The target is a heavy-metal-associated domain-containing protein from Pseudomonadota.

Target sequence: MIELQVSGMSCSHCVNAVTKSVQEVDHDATVDVDLSQQKVTVQTSAPVERIASAVEEAGYPVRSSHVM

Starting minibinder sequence: SEEEIKEAAEAFVEAVEKGEADEDKAADILYKMVLDDLAAYYLRKAIYRAKLKEEGKERMKRIYEKALKKLEDEGLRKDVRSMIERLSQ

Computed backbone of the complex, before any changes:
């Protein structure tokens, strides 16, 4: 399980965009977006760096990442 | 189609980077793109991938600022302000 601290998630499109970008890396990933905490939690076997890069490419800077 | 939306976003960003876009018309196009989930998604990705030079960033920022003046939905306005902030970095 990967936890990302993200910025710029202001909500109209961001949940769908983050989910889509992560699932392009791992189609089977489960994505939870917490807008109030600016946090993305991902259940995936993909490497954290690939997940973080996907979220950043979707337009949301990743401030930190944590493997749980 | 989704592929057509992706290609349109890429072409839009390229035209802005090259200075070939009428900024008022580009603001109208961008306004329409931010209303649609897929178009907004591919617009953000195209901007990231283009690695805009400083002049391209300034053009894109001005275009976003023009579109912001037209938007009424607070969620969309916040999304656009976030992109303006990113283009300023």
């Amino acid at each position: 399980m990967i936890e990302l601290q993200v910025s710029g998630m202001s909500c109209s499109h961001c949940v769908n965009a983050v989910t889509k970008s992560v699932q392009e890396v791992d189609h089977d990933a489960t994505v939870d977006v917490d807008l109030s905490q600016q946090k993305v939690t991902v259940q995936t076997s993909a490497p954290v760096e690939r997940i973080a890069s996907a979220v950043e490419e979707a337009g949301y800077p990743v401030r930190s990442s944590h493997v749980m | 189609s989704e592929e057509e939306i992706k290609e349109a976003a890429e072409a839009f960003v390229e035209a802005v980077e090259k200075g070939e876009a009428d900024e008022d018309k580009a603001a109208d196009i961008l306004y329409k793109m931010v209303l649609d989930d897929l178009a907004a998604y591919y617009l953000r990705k195209a901007i990231y991938r283009a690695k805009l030079k400083e002049e391209g960033k300034e053009r894109m920022k001005r275009i976003y600022e023009k579109a912001l003046k037209k938007l009424e939905d607070e969620g969309l306005r916040k999304d656009v302000r976030s992109m303006i902030e990113r283009l300023s970095q």

All structures and binding effects described here are computed predictions, not measurements.

The first candidate makes the swaps R49K and D79G in the starting binder, which serves as the initial template, and predicted binding is weaker. In the template, R49 on helix 3 forms a salt bridge with target E57, and D79 on helix 5 hydrogen-bonds to target S10. Lysine keeps the charge while glycine removes a side chain, but the candidate has no reliably modelled position on the target, and neither swap can be singled out.

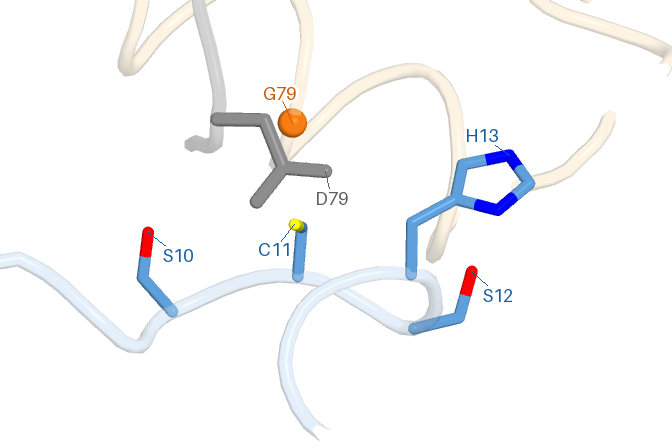
D79G is shown near target S10, C11, S12 and H13, with the old side chain in gray, the new one in orange and target residues in blue. Only one of the repeated predictions is pictured each time, with dashes for its possible hydrogen bonds; the text goes by what most predictions agree on, which may be fewer bonds.

Y41E, on helix 3, also weakens predicted binding. The binder's tyrosine lies against target A17, K20, S21 and E24 and hydrogen-bonds to E24. The new complex is uncertain, but glutamate plausibly gives up the ring's broad packing while bringing a negative charge toward that acidic residue.

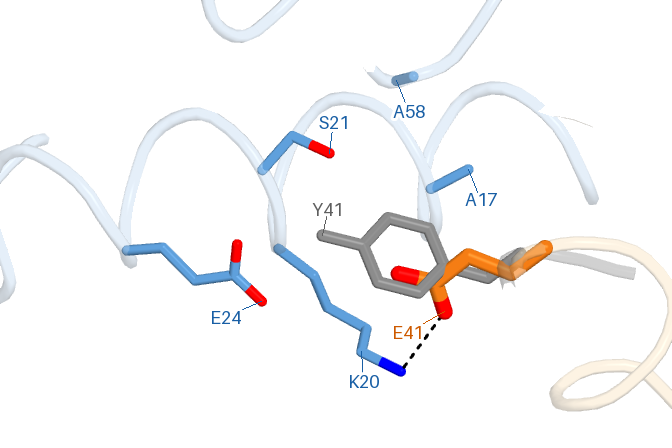
Y41E is shown with target A17, K20, S21 and E24.

With Y48K, further along helix 3, predicted binding is weaker. The template's ring rests against target E56 and E57. Lysine might seem a natural partner for these glutamates, yet no dependable binding arrangement emerges, which suggests that ring packing matters more here than opposite charge.

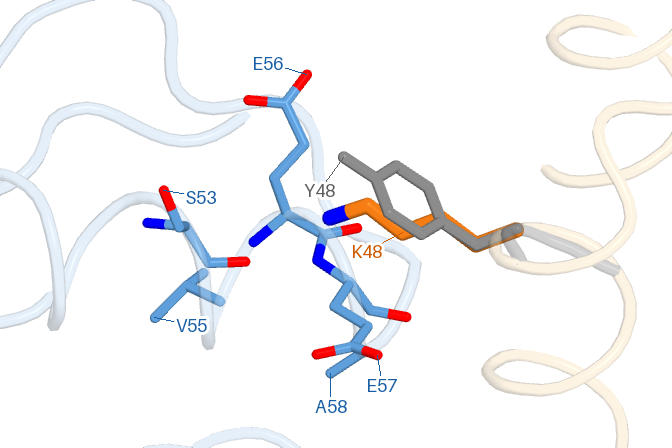
Y48K is overlaid on the template's pose beside target E56, E57 and A58.

Combining Y48F with K78A leaves predicted binding about the same, so the template stays. The ring at binder position 48 shifts its contact from target E56 and E57 to G59, while position 78 on helix 5 remains peripheral. Elsewhere, binder R49 loses its salt bridge and D79 gains a hydrogen bond to the backbone of target H13. The gains and losses may offset each other.

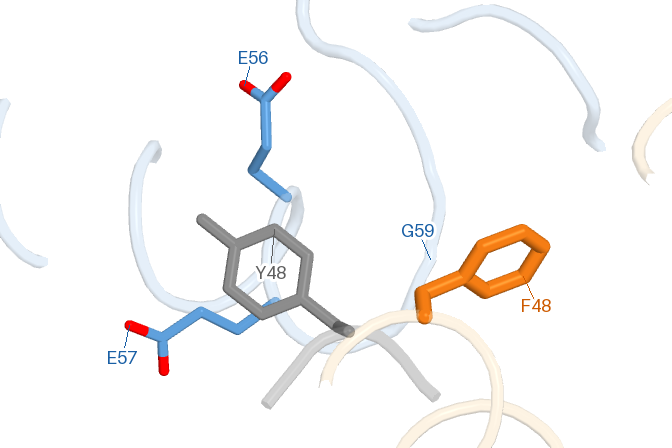
Y48F is shown with target E56, E57 and G59.

The next candidate carries D79Y and R86Q, both on helix 5, and its predicted binding is much stronger. Where the aspartate hydrogen-bonded to target S10, the tyrosine packs against target C11, H13 and C14. Glutamine keeps the hydrogen bond to the backbone of target G59 but gives up arginine's packing on G59 and P61. Binder R44 gains a hydrogen bond to target Y60, while binder K45 and R49 lose their salt bridges. Covering the cysteine and histidine patch with a ring is a likely source of the gain, although the swaps are not separated here. Both enter the template.

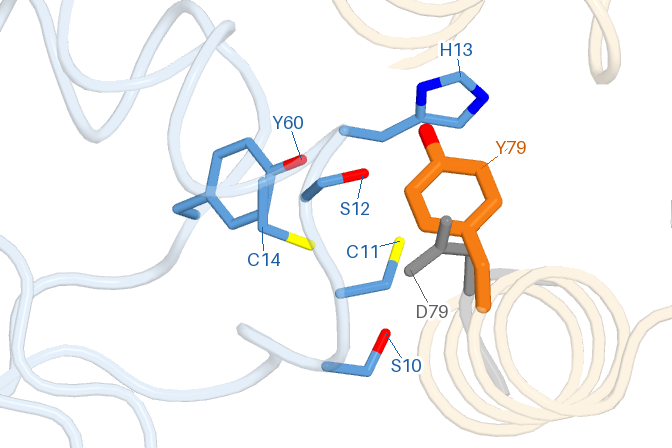
D79Y is shown among target S10, C11, H13, C14 and Y60.

Pairing L35F with D37A makes predicted binding much weaker. Binder D37, on helix 3, hydrogen-bonds to target H13 and N16 and packs against H13, whereas alanine only grazes them. On helix 2, L35 has no stable target contact, and the larger phenylalanine scarcely reaches H13, apparently offering little in return.

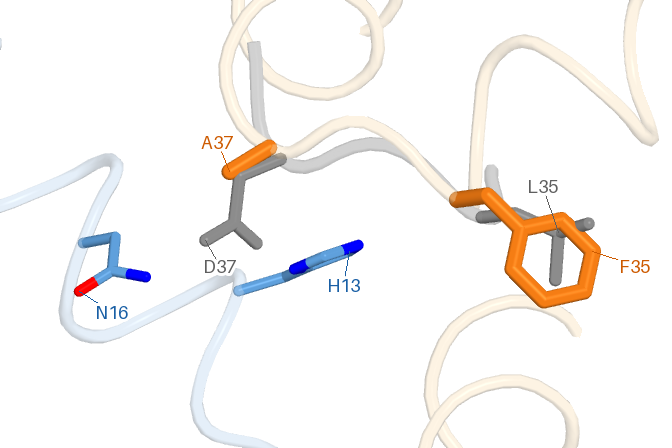
D37A and L35F are shown with target H13 and N16.

E2T together with D37K gives much weaker predicted binding. Binder E2, on helix 1, forms a salt bridge with target K20, though it also lies near the like-charged target E24. Threonine removes that charge, and lysine replaces the carboxylate that engages target H13 and N16. Either could be costly, and the candidate cannot be placed with confidence.

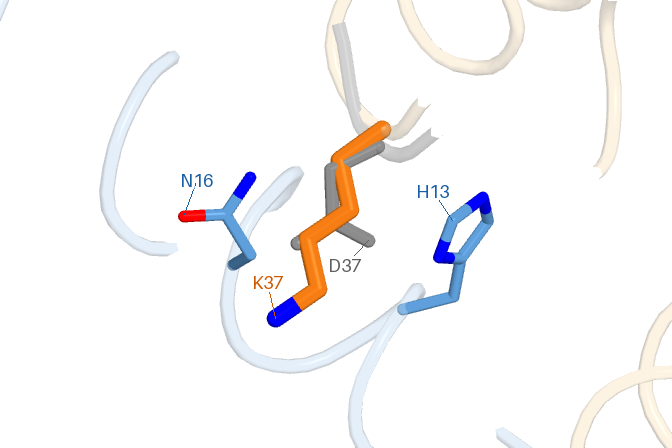
D37K is shown beside target H13 and N16.

For Y48R with Q86L, predicted binding is again much weaker. The arginine adds a salt bridge and a backbone hydrogen bond with target E56 and lies against E57 and G59. Leucine, however, cannot make glutamine's hydrogen bond to target G59, and binder R44 loses its bond to target Y60. These losses, or the missing ring, may outweigh the new charge pair.

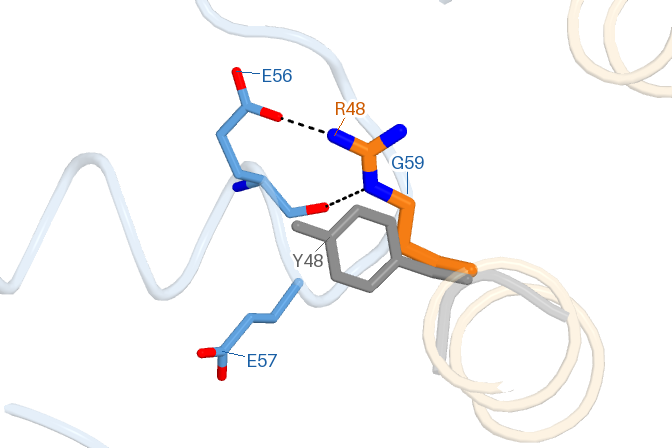
Y48R is shown with target E56, E57 and G59.

Y48H and K78L together strengthen predicted binding, and both pass into the template. Histidine preserves the packing against target E56 and E57 and extends it to G59, while leucine, like the lysine before it, only brushes target S10. A compact polar ring may suit this acidic edge, though a contribution from K78L cannot be excluded.

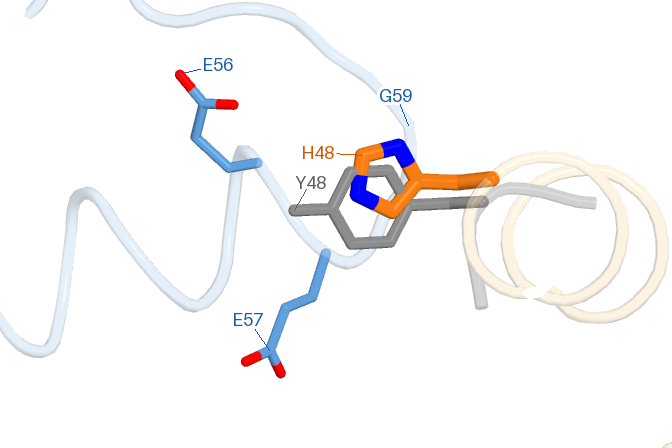
Y48H is shown with target E56, E57 and G59.

The single swap R44Y, on helix 3, makes predicted binding much weaker. The arginine hydrogen-bonds to target Y60 and to the backbones of G8 and G59, and it packs against G59 and Y60. With tyrosine, no credible complex is modelled, probably because one hydroxyl on a rigid ring cannot reproduce that network.

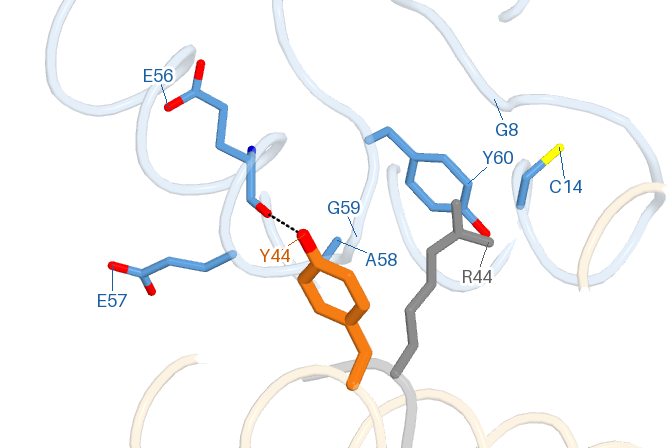
R44Y is shown among target G8, C14, A58, G59 and Y60.

When D37A is made alone, predicted binding is weaker. The hydrogen bonds to target H13 and N16 disappear, and a new one from binder H48 to the backbone of target E56 does not appear to compensate. The larger drop alongside L35F hints at an added cost from that swap, although the templates differ.

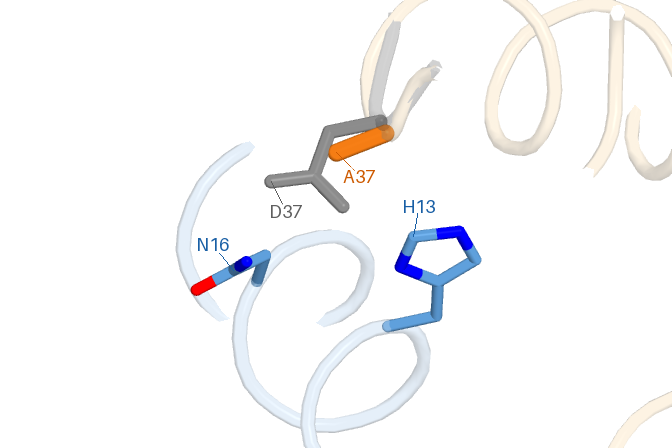
D37A is shown beside target H13 and N16.

Y79S yields much weaker predicted binding. Serine makes only glancing contact with target S10 and C11, in place of the ring's packing on C11, H13 and C14. Binder V34 and A40 also lose their contacts with target H13. This candidate isolates position 79 and supports the view that the tyrosine contributes to the earlier gain.

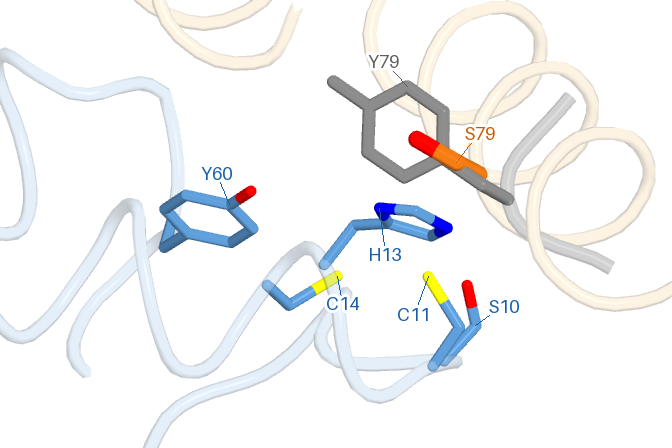
Y79S is shown with target S10, C11, H13 and C14.

A candidate combining the reversion H48Y with Y79S is likewise predicted to bind much more weakly. The restored tyrosine touches target E56 and E57 but not G59, and serine again forfeits the packing on the cysteine and histidine patch. Y79S alone is enough to produce a large drop, and the reversion does not rescue it.

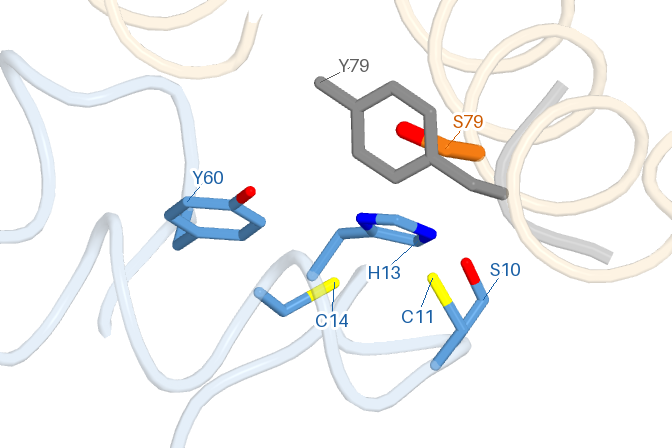
Y79S, here paired with H48Y, is shown near target C11, H13, C14 and Y60.

With V34T and R44Y, predicted binding is much weaker. Binder V34, on helix 2, hydrogen-bonds to target H13 through its backbone, which threonine could in principle still do. The bound arrangement is unresolved, as it is for R44Y alone, so loss of the arginine network is a sufficient explanation.

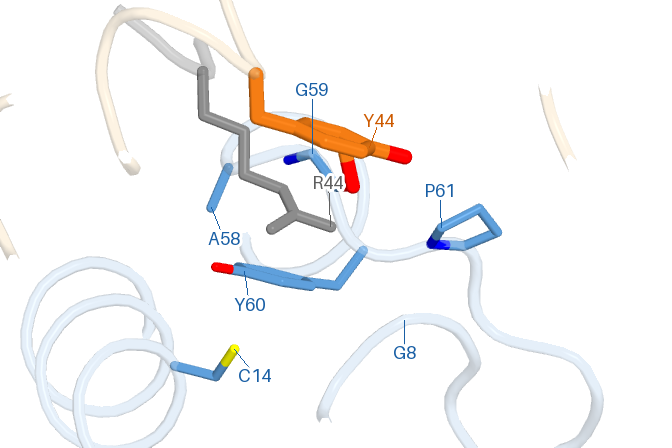
R44Y, here paired with V34T, is shown near target G8, G59, Y60 and P61.

D36N plus D37A weakens predicted binding. Binder position 36, in a loop, hardly meets target H13 as either aspartate or asparagine. Alanine again drops the hydrogen bonds to target H13 and N16, and the resemblance to D37A alone suggests that D36N matters little.

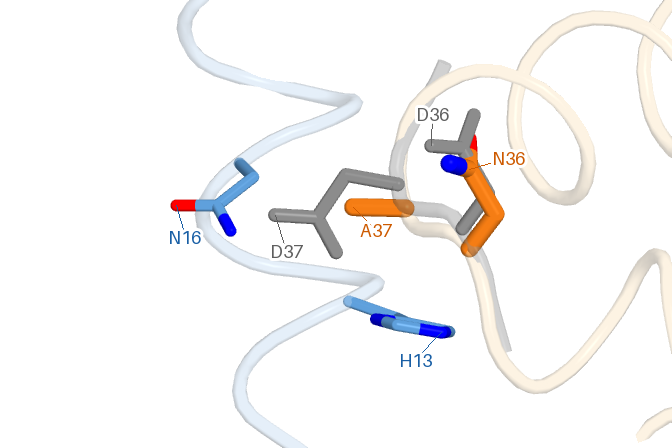
D37A and D36N are shown with target H13 and N16.

The swaps R44F and H48N lead to much weaker predicted binding. Phenylalanine cannot supply arginine's hydrogen bonds to target G8, G59 and Y60, and asparagine removes the ring lying on target E56, E57 and G59. The new contacts are too uncertain to read. The R44Y result points toward position 44, but the effect of H48N remains unknown.

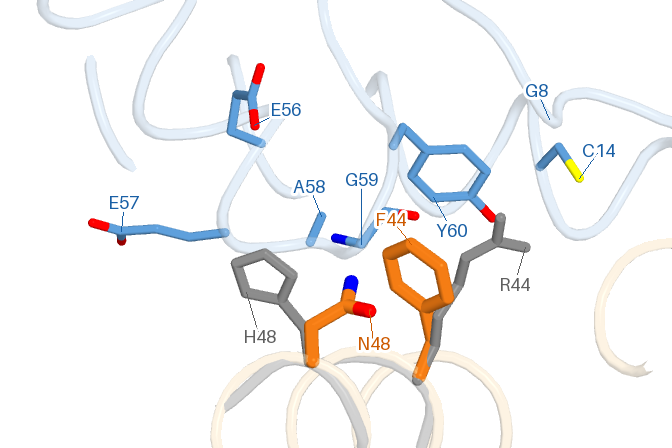
R44F and H48N are overlaid on the template's pose near target G8, E56, E57, G59 and Y60.

For D37N with K45H, both on helix 3, predicted binding is much weaker. In the template, D37 bonds to target H13 and N16, and K45 rests on target A58, but the candidate finds no well-defined placement. Asparagine keeps roughly the shape of aspartate without its charge, so that charge may matter, although histidine at position 45 could equally be responsible.

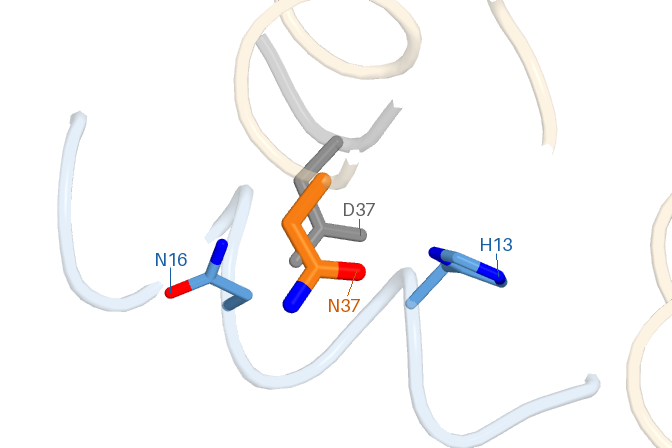
D37N is shown beside target H13 and N16.

A40L, on helix 3, makes predicted binding stronger and is kept. Both alanine and leucine pack against target H13, and the larger side chain probably covers more of its ring. Binder Y41 also gains packing on target S21 and E24. The improvement comes even though binder V34 loses its backbone bond to target H13, and D37 loses its packing on H13 and its bond to target N16.

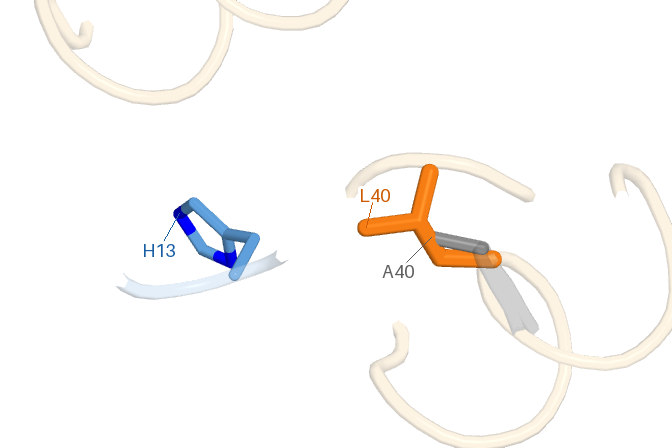
A40L is shown beside target H13.

The best design overall carries A40L, Y48H, K78L, D79Y and R86Q. Its interface is modelled with confidence, and its predicted binding is much stronger than that of the starting binder.

Final sequence: SEEEIKEAAEAFVEAVEKGEADEDKAADILYKMVLDDLALYYLRKAIHRAKLKEEGKERMKRIYEKALKKLEDEGLRLYVRSMIEQLSQ

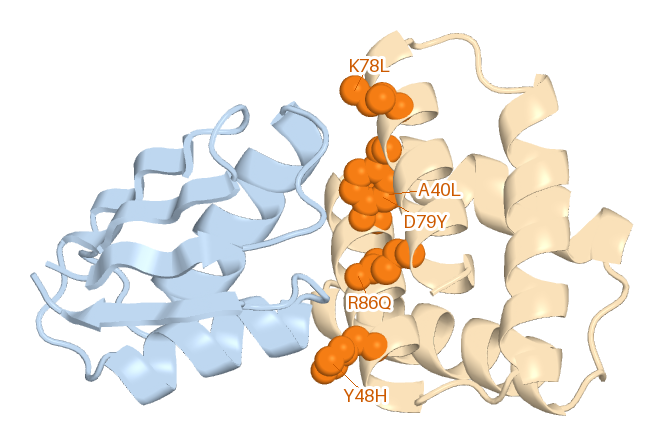
The whole final complex is shown with the target in pale blue, the binder in pale orange and the side chains that differ from the start as orange spheres.

The predictions favor a binder whose helices 3 and 5 combine broad packing with hydrogen bonds to the target's loop backbone. Around target C11, H13 and C14, they favor tyrosine at binder position 79, with leucines at 40 and 76 against H13. Binder position 44 is best served by arginine, which links target G8, G59 and Y60, and position 41 by tyrosine lying along the target helix from A17 to E24. A ring at binder position 48, histidine in the best design, suits target E56, E57 and G59. Binder Q86 supplies a hydrogen bond to target G59, binder K45 rests on target A58, and binder E2 pairs with target K20, though none of these three is tested alone.

The predictions disfavor serine at binder position 79, aromatic residues at 44 and glutamate at 41. Candidates with lysine or arginine at 48 also fare poorly despite the nearby acids, so an extra salt bridge is no guarantee of stronger predicted binding. Aspartate remains the safer choice at 37, since every candidate replacing it is predicted to bind more weakly, although its contacts recede once leucine occupies position 40.